Engineer: The target is a KTSC domain-containing protein from unclassified Acidobacteriota: MNLPIQYEGFVISGASRVYNFVVPDIHQGIRQFSVNIPSESFRSTHLKFQDGPAISYERVKQELTGELPAHAQLQIGDQDIAEYLERHYPRKHR

The starting nanobody is: QVQLVESGGGSVQAGGSLRLSCAASGVTGIITAMGWFRQAPGKQREFVAAIFWSSGNTYYADSVKGRFTITRDNAKNTMYLQMDSLKPEDTAVYYCNALFRDSSGNYNTYWGQGTQVTVSS

Here is the predicted structure of the unmutated complex.
Amino acid sequence: MNLPIQYEGFVISGASRVYNFVVPDIHQGIRQFSVNIPSESFRSTHLKFQDGPAISYERVKQELTGELPAHAQLQIGDQDIAEYLERHYPRKHR
Amino acid sequence: QVQLVESGGGSVQAGGSLRLSCAASGVTGIITAMGWFRQAPGKQREFVAAIFWSSGNTYYADSVKGRFTITRDNAKNTMYLQMDSLKPEDTAVYYCNALFRDSSGNYNTYWGQGTQVTVSS
């Protein structure tokens, strides 16, 4: 069973939108994760502002299933966006 | 600064109940979430339950679902763990854990000192 990943909203920090999540990690206690999406990404790709929480959630989930220790400050890059858009084909998932 | 004080631990026979409390003092920010973790002798610390402060949403380890209930009192910055139908396997030191967000937007995690729960057959 996957741990809950609680979305806590976003802030604008400089040239980025930063999405915040809280996770009660089984071994390390309650942790906060931040996911940074450069604002330019919403202009230069088909990623919409409405996608921000979802792509960020998937990035946290990916980090939690990878090598330990999970990093608390995460980035969304072009590869992450391309993979997200492919999985969430616009006509079917928008 | 922030201190977490657990209380309510003790000894009980299997099938009994206990209620743990964790009060946060010295709070200068916003509580984001609080939870309980436990460590039995010779074992790694494990998650028990958590409550997300704003929404009130709760989450439980599978081993305690249906037996334990986590609640909060926002006014007292206190969370509680009602533990019913206790089993010897629940014997452990129970630790309060809390995540706070300070006025600068930084997140900090704090641990209590722990309270012993002993369940005898």

How does it sit?

Analyst: With each chain numbered sequentially, CDR2 covers target Pro4, Gln6, Val22 and Pro24. CDR3 follows the target strand from Ile30 to Gln32, and the framework meets the preceding loop. All structures and binding effects here are computed, not measured, and may be mistaken.

Engineer: What do Y59T and L99Y do together?

Analyst: Tyr59 in CDR2 rests on target Met1, Leu3 and Pro4 and hydrogen-bonds to Asn2's backbone. Leu99 in CDR3 touches target Val22, Ile30 and Gln32. The variant is predicted to bind far more weakly. No reliable pose emerges, so the cause is unclear.

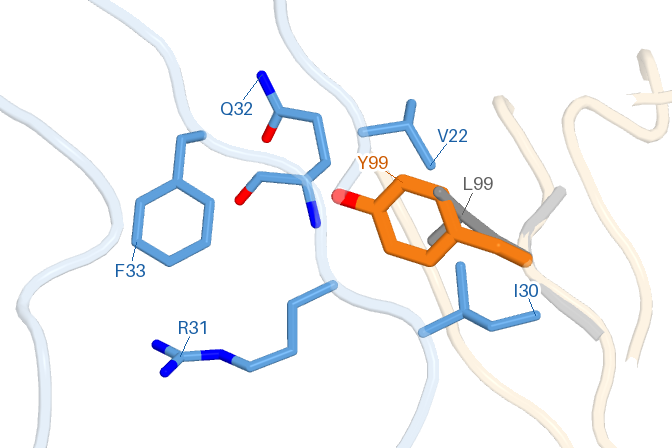
L99Y overlaid on the parent pose near target Val22, Ile30 and Gln32, with the old side chain gray, the new orange and the target blue. Dashes in these pictures mark polar contacts in a single prediction; a bond that most other predictions lack is treated as absent in the text.

Engineer: And G29V?

Analyst: The binder's Gly29, in CDR1, has no lasting target contact. The edit is predicted to be harmless but brings no gain. Valine finds no partner either, which probably explains why.

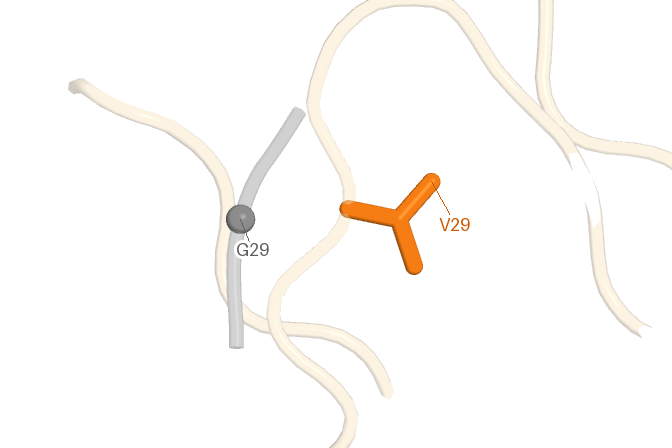
G29V, with no target residue nearby.

Engineer: What about F52S with Y59V?

Analyst: Both remove CDR2 rings, with Phe52 lying against target Pro4, Gln6, Val22 and Pro24. Predicted binding is about unchanged, and the parent sequence stays. Ser52 hydrogen-bonds to target Glu8, Val59 still touches target Pro4, and framework Phe37 and Phe47 gain packing, perhaps offsetting the lost rings.

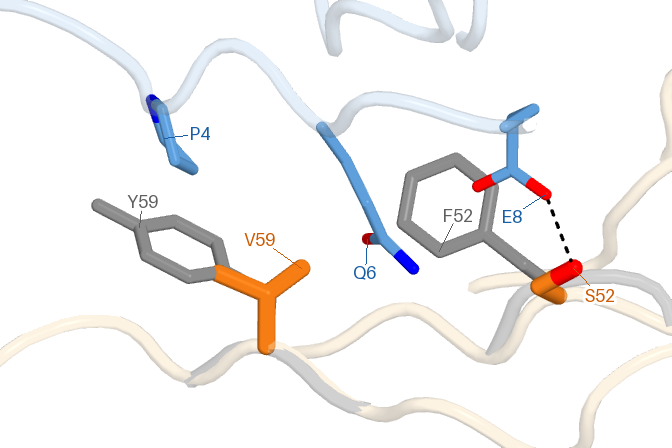
F52S and Y59V near target Pro4, Gln6 and Glu8, with the old binder overlaid on the new pose.

Engineer: How do M34Y and G35Y fare?

Analyst: Both original CDR1 residues only graze target Ile30. By the model, this variant is far less likely to bind. It has no dependable pose; two bulky rings may crowd the interface or disturb the nanobody's fold.

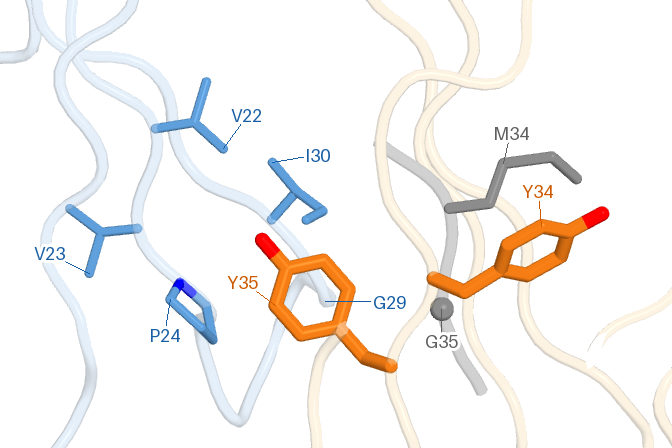
M34Y and G35Y near target Val22, Pro24 and Ile30.

Engineer: What about I30D?

Analyst: The binder's own Ile30, in CDR1, makes no consistent target contact. The edit is predicted to be tolerated, without benefit, and is not kept. Aspartate also stays unengaged, so its charge probably matters little.

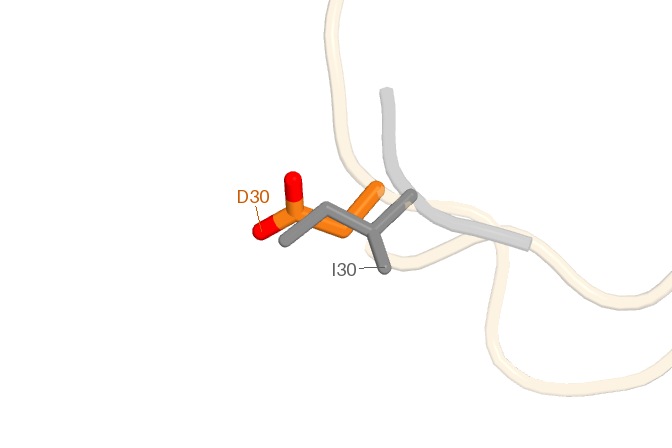
I30D, with no target residue close enough to show.

Engineer: And Y59K with Y107D?

Analyst: Tyr59 covers the target's N-terminal residues, while Tyr107 in CDR3 leans on target Gln32. The pair is predicted to be very damaging. Lys59 retains only target Pro4, Asp107 still meets target Gln32, and binder Asn57 loses its bond to target Gln6. Partly burying charges where rings sat may be costly.

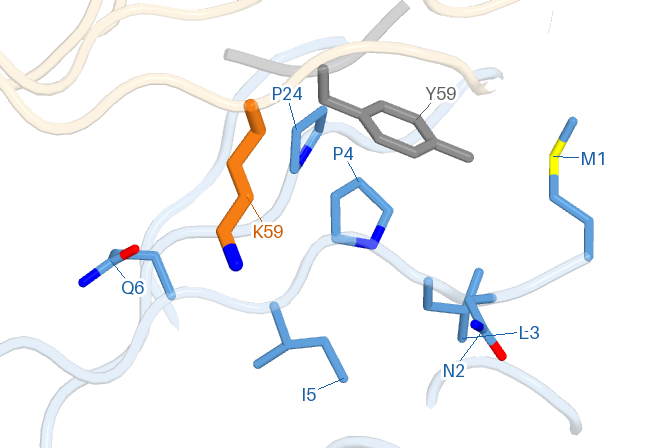
Y59K beside target Met1 through Gln6 and Pro24.

Engineer: What happens with Y59L and L99V?

Analyst: These shrink the side chains on the target's N-terminus and its Val22, Ile30 and Gln32 patch. They are predicted to destabilize the complex. The pose shifts, with Leu59 meeting target Gln6 and Pro24, and Val99 reaching only target Ile30. Valine may be too short, though its effect is not isolated.

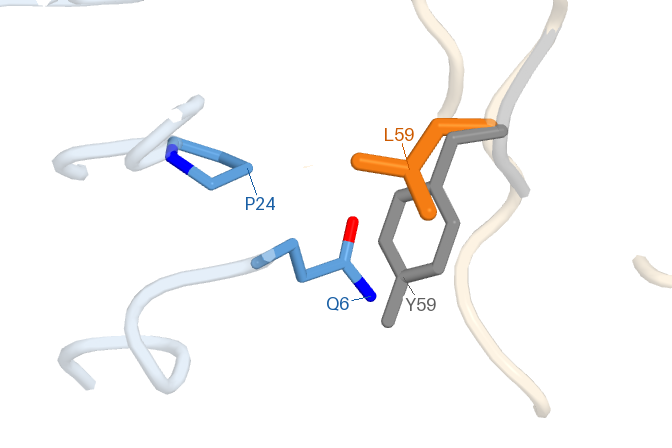
Y59L near target Gln6 and Pro24, with the old binder overlaid on the new pose.

Engineer: And T109N?

Analyst: Thr109 in CDR3 hydrogen-bonds to the backbone of target Ile30. This variant is predicted to bind more tightly and becomes the parent sequence. Asn109 keeps that bond, adds one to target Gln28's backbone and sits against target Gly29. Its amide, both donor and acceptor, probably reaches backbone groups that threonine cannot.

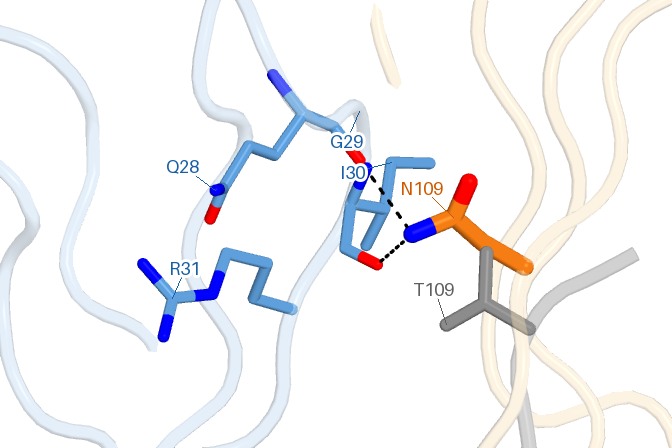
T109N beside target Gln28, Gly29 and Ile30.

Engineer: What about S55D with R101K?

Analyst: Neither Ser55 in CDR2 nor Arg101 in CDR3 touches the target steadily. The pair is predicted to be advantageous and is carried forward. Asp55 hydrogen-bonds to target Gln6, and binder Ser54 to target Glu8. Lys101 remains unengaged, suggesting the new bonds matter, although neither edit appears alone.

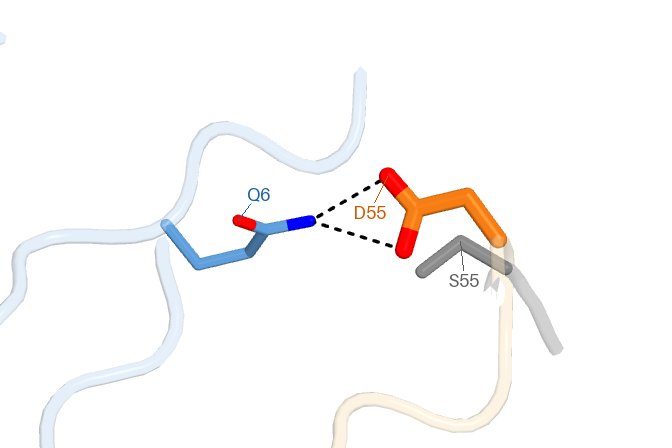
S55D beside target Gln6.

Engineer: And N109S?

Analyst: Asn109 bridges the backbones of target Gln28 and Ile30. With serine, the nanobody is predicted to bind more weakly. Ser109 merely brushes target Ile30, probably lacking the reach and geometry for those bonds.

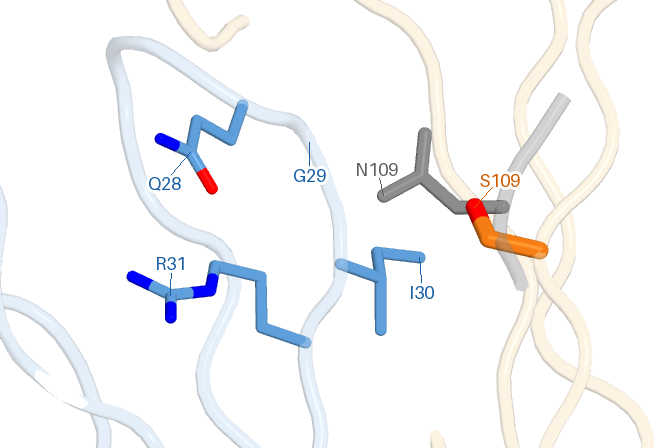
N109S beside target Gln28, Gly29 and Ile30.

Engineer: How about F52W with N57D?

Analyst: Phe52 now rests on target Gln6 and Val22, and CDR2's Asn57 skims that same glutamine. Together the edits are predicted to be harmful. Trp52 adds target Pro4 and Asp57 remains marginal, but binder Ser54 and Asp55 lose their bonds. Extra bulk or neighboring negative charges may unsettle the loop.

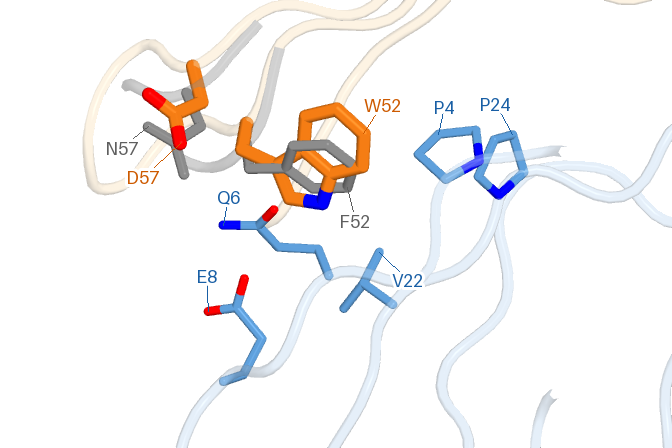
F52W and N57D near target Pro4, Gln6, Glu8 and Val22.

Engineer: What does F52T do alone?

Analyst: It removes the ring from target Gln6 and Val22. The model makes this variant less likely to bind. Thr52 touches target Glu8 and Val22, the bonds from binder Ser54 and Asp55 disappear, and Asp55 approaches target Glu8, where like charges probably repel.

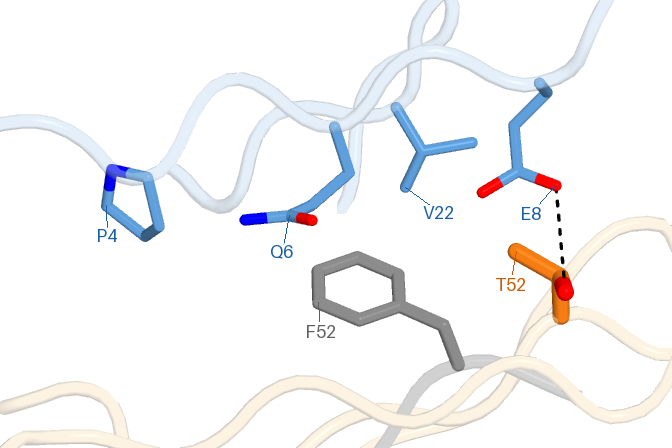
F52T near target Gln6, Glu8 and Val22.

Engineer: And M34A with A50V?

Analyst: Met34 grazes target Ile30, and Ala50 in CDR2 grazes target Pro24. The pair is predicted to stabilize the complex and joins the parent sequence. Ala34 keeps its faint contact, Val50 lightly touches target Pro4, Pro24 and Ile30, and binder Asn109 gains packing while some framework packing is lost. Valine may fill a hydrophobic gap, but these contacts do not clearly explain the gain.

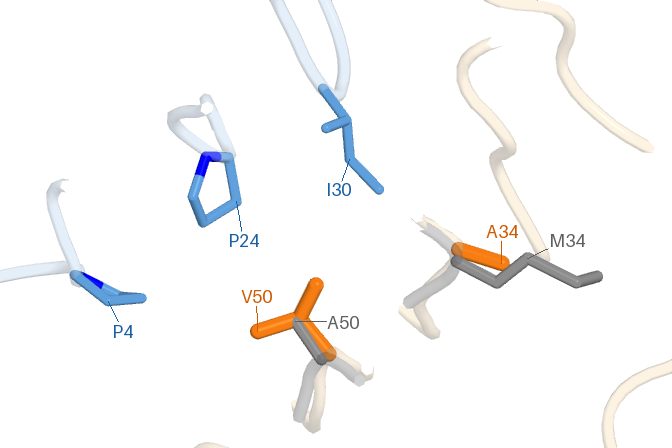
M34A and A50V near target Pro4, Pro24 and Ile30.

Engineer: What about N97T with Y107N?

Analyst: In CDR3, Asn97 touches target Gly29 and bonds to target Ile30's backbone, while Tyr107 meets target Gln32. The variant is predicted to bind more weakly. Asn107 gains a hydrogen bond to that glutamine, but Thr97 only rests against target Ile30. Losing the backbone bond may outweigh the addition.

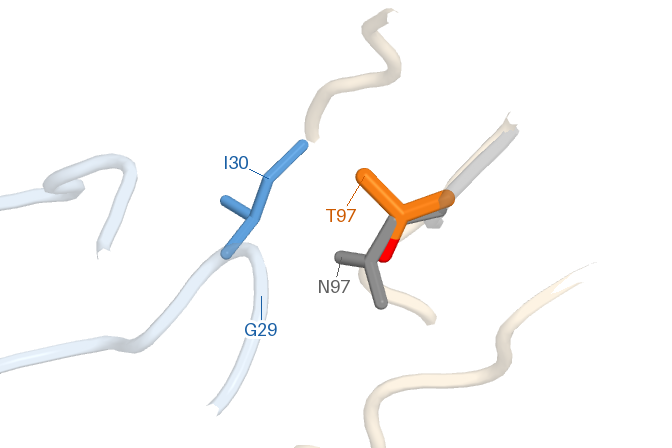
N97T beside target Gly29 and Ile30.

Engineer: And F52M with Y59F?

Analyst: Both original rings touch target Pro4, and Phe52 also covers target Gln6 and Val22. These edits are predicted to be damaging. Met52 meets target Gln6, Glu8 and Val22, and Phe59 moves to target Gln6. Leaving the proline and losing binder Asp55's hydrogen bond may both contribute.

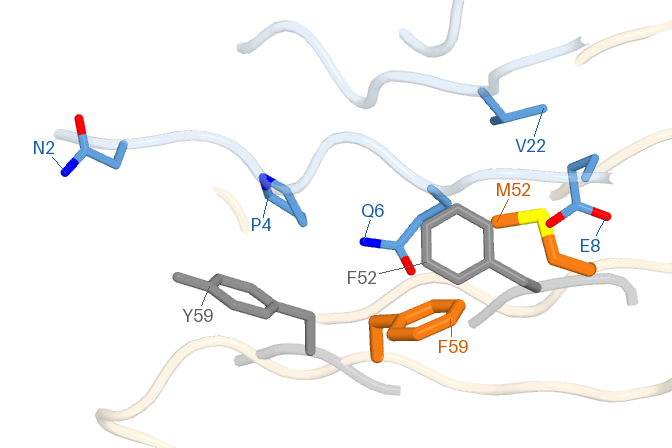
F52M and Y59F near target Pro4, Gln6, Glu8 and Val22.

Engineer: How does F52T fare in this parent sequence?

Analyst: Here Phe52 spans target Pro4, Gln6 and Val22. The edit is predicted to destabilize the complex severely. Thr52 bonds to target Glu8 and touches target Val22, but binder Asp55 loses its bond and nears that glutamate, while binder Ala33 and Leu99 lose packing. Repulsion again seems plausible, since the tolerated variant with Ser52 lacks Asp55.

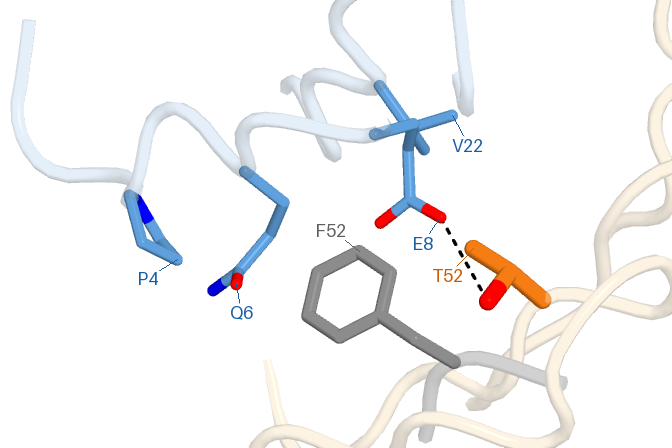
F52T near target Pro4, Gln6, Glu8 and Val22.

Engineer: And V50A with N109S?

Analyst: Val50 brushes target Pro4, Pro24 and Ile30, while Asn109 bonds to the target backbone. This variant is much less likely to bind, by the model. Ala50 only skims target Pro24, and Ser109 loses both bonds. Loosening both sites probably compounds the cost.

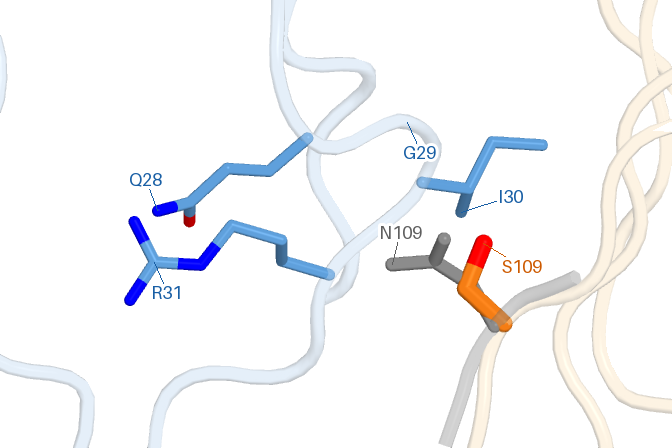
N109S beside target Gln28 through Arg31.

Engineer: Which design comes out best?

Analyst: The one carrying M34A, A50V, S55D, R101K and T109N, which has a confidently modelled interface and is predicted to bind far more tightly than the start: QVQLVESGGGSVQAGGSLRLSCAASGVTGIITAAGWFRQAPGKQREFVAVIFWSDGNTYYADSVKGRFTITRDNAKNTMYLQMDSLKPEDTAVYYCNALFKDSSGNYNNYWGQGTQVTVSS

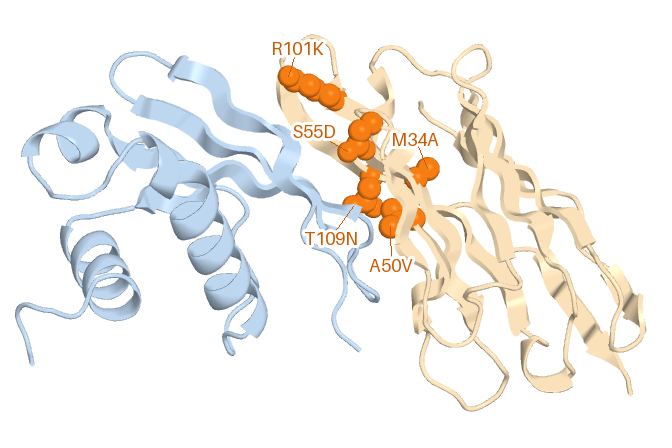
The final complex, with the target pale blue, the binder pale orange and changed side chains as orange spheres.

Engineer: What does this target want from a binder?

Analyst: The predictions favor hydrophobic cover bordered by hydrogen bonds. Binder Phe52, Tyr59 and Leu99 cover target Pro4, Val22 and Ile30, supported by framework aromatics, Tyr107, and alanine at 34 paired with valine at 50. Amides at binder 109 and probably 97 suit the target backbone from Gln28 to Ile30, while short polar side chains, Ser54 and Asp55, pair with target Glu8 and Gln6.

The predictions disfavor serine at binder 109, threonine at 52 alongside Asp55, paired bulky rings at 34 and 35, and Lys59 combined with Asp107. Replacing Leu99 also looks risky, though that evidence comes only from combined edits.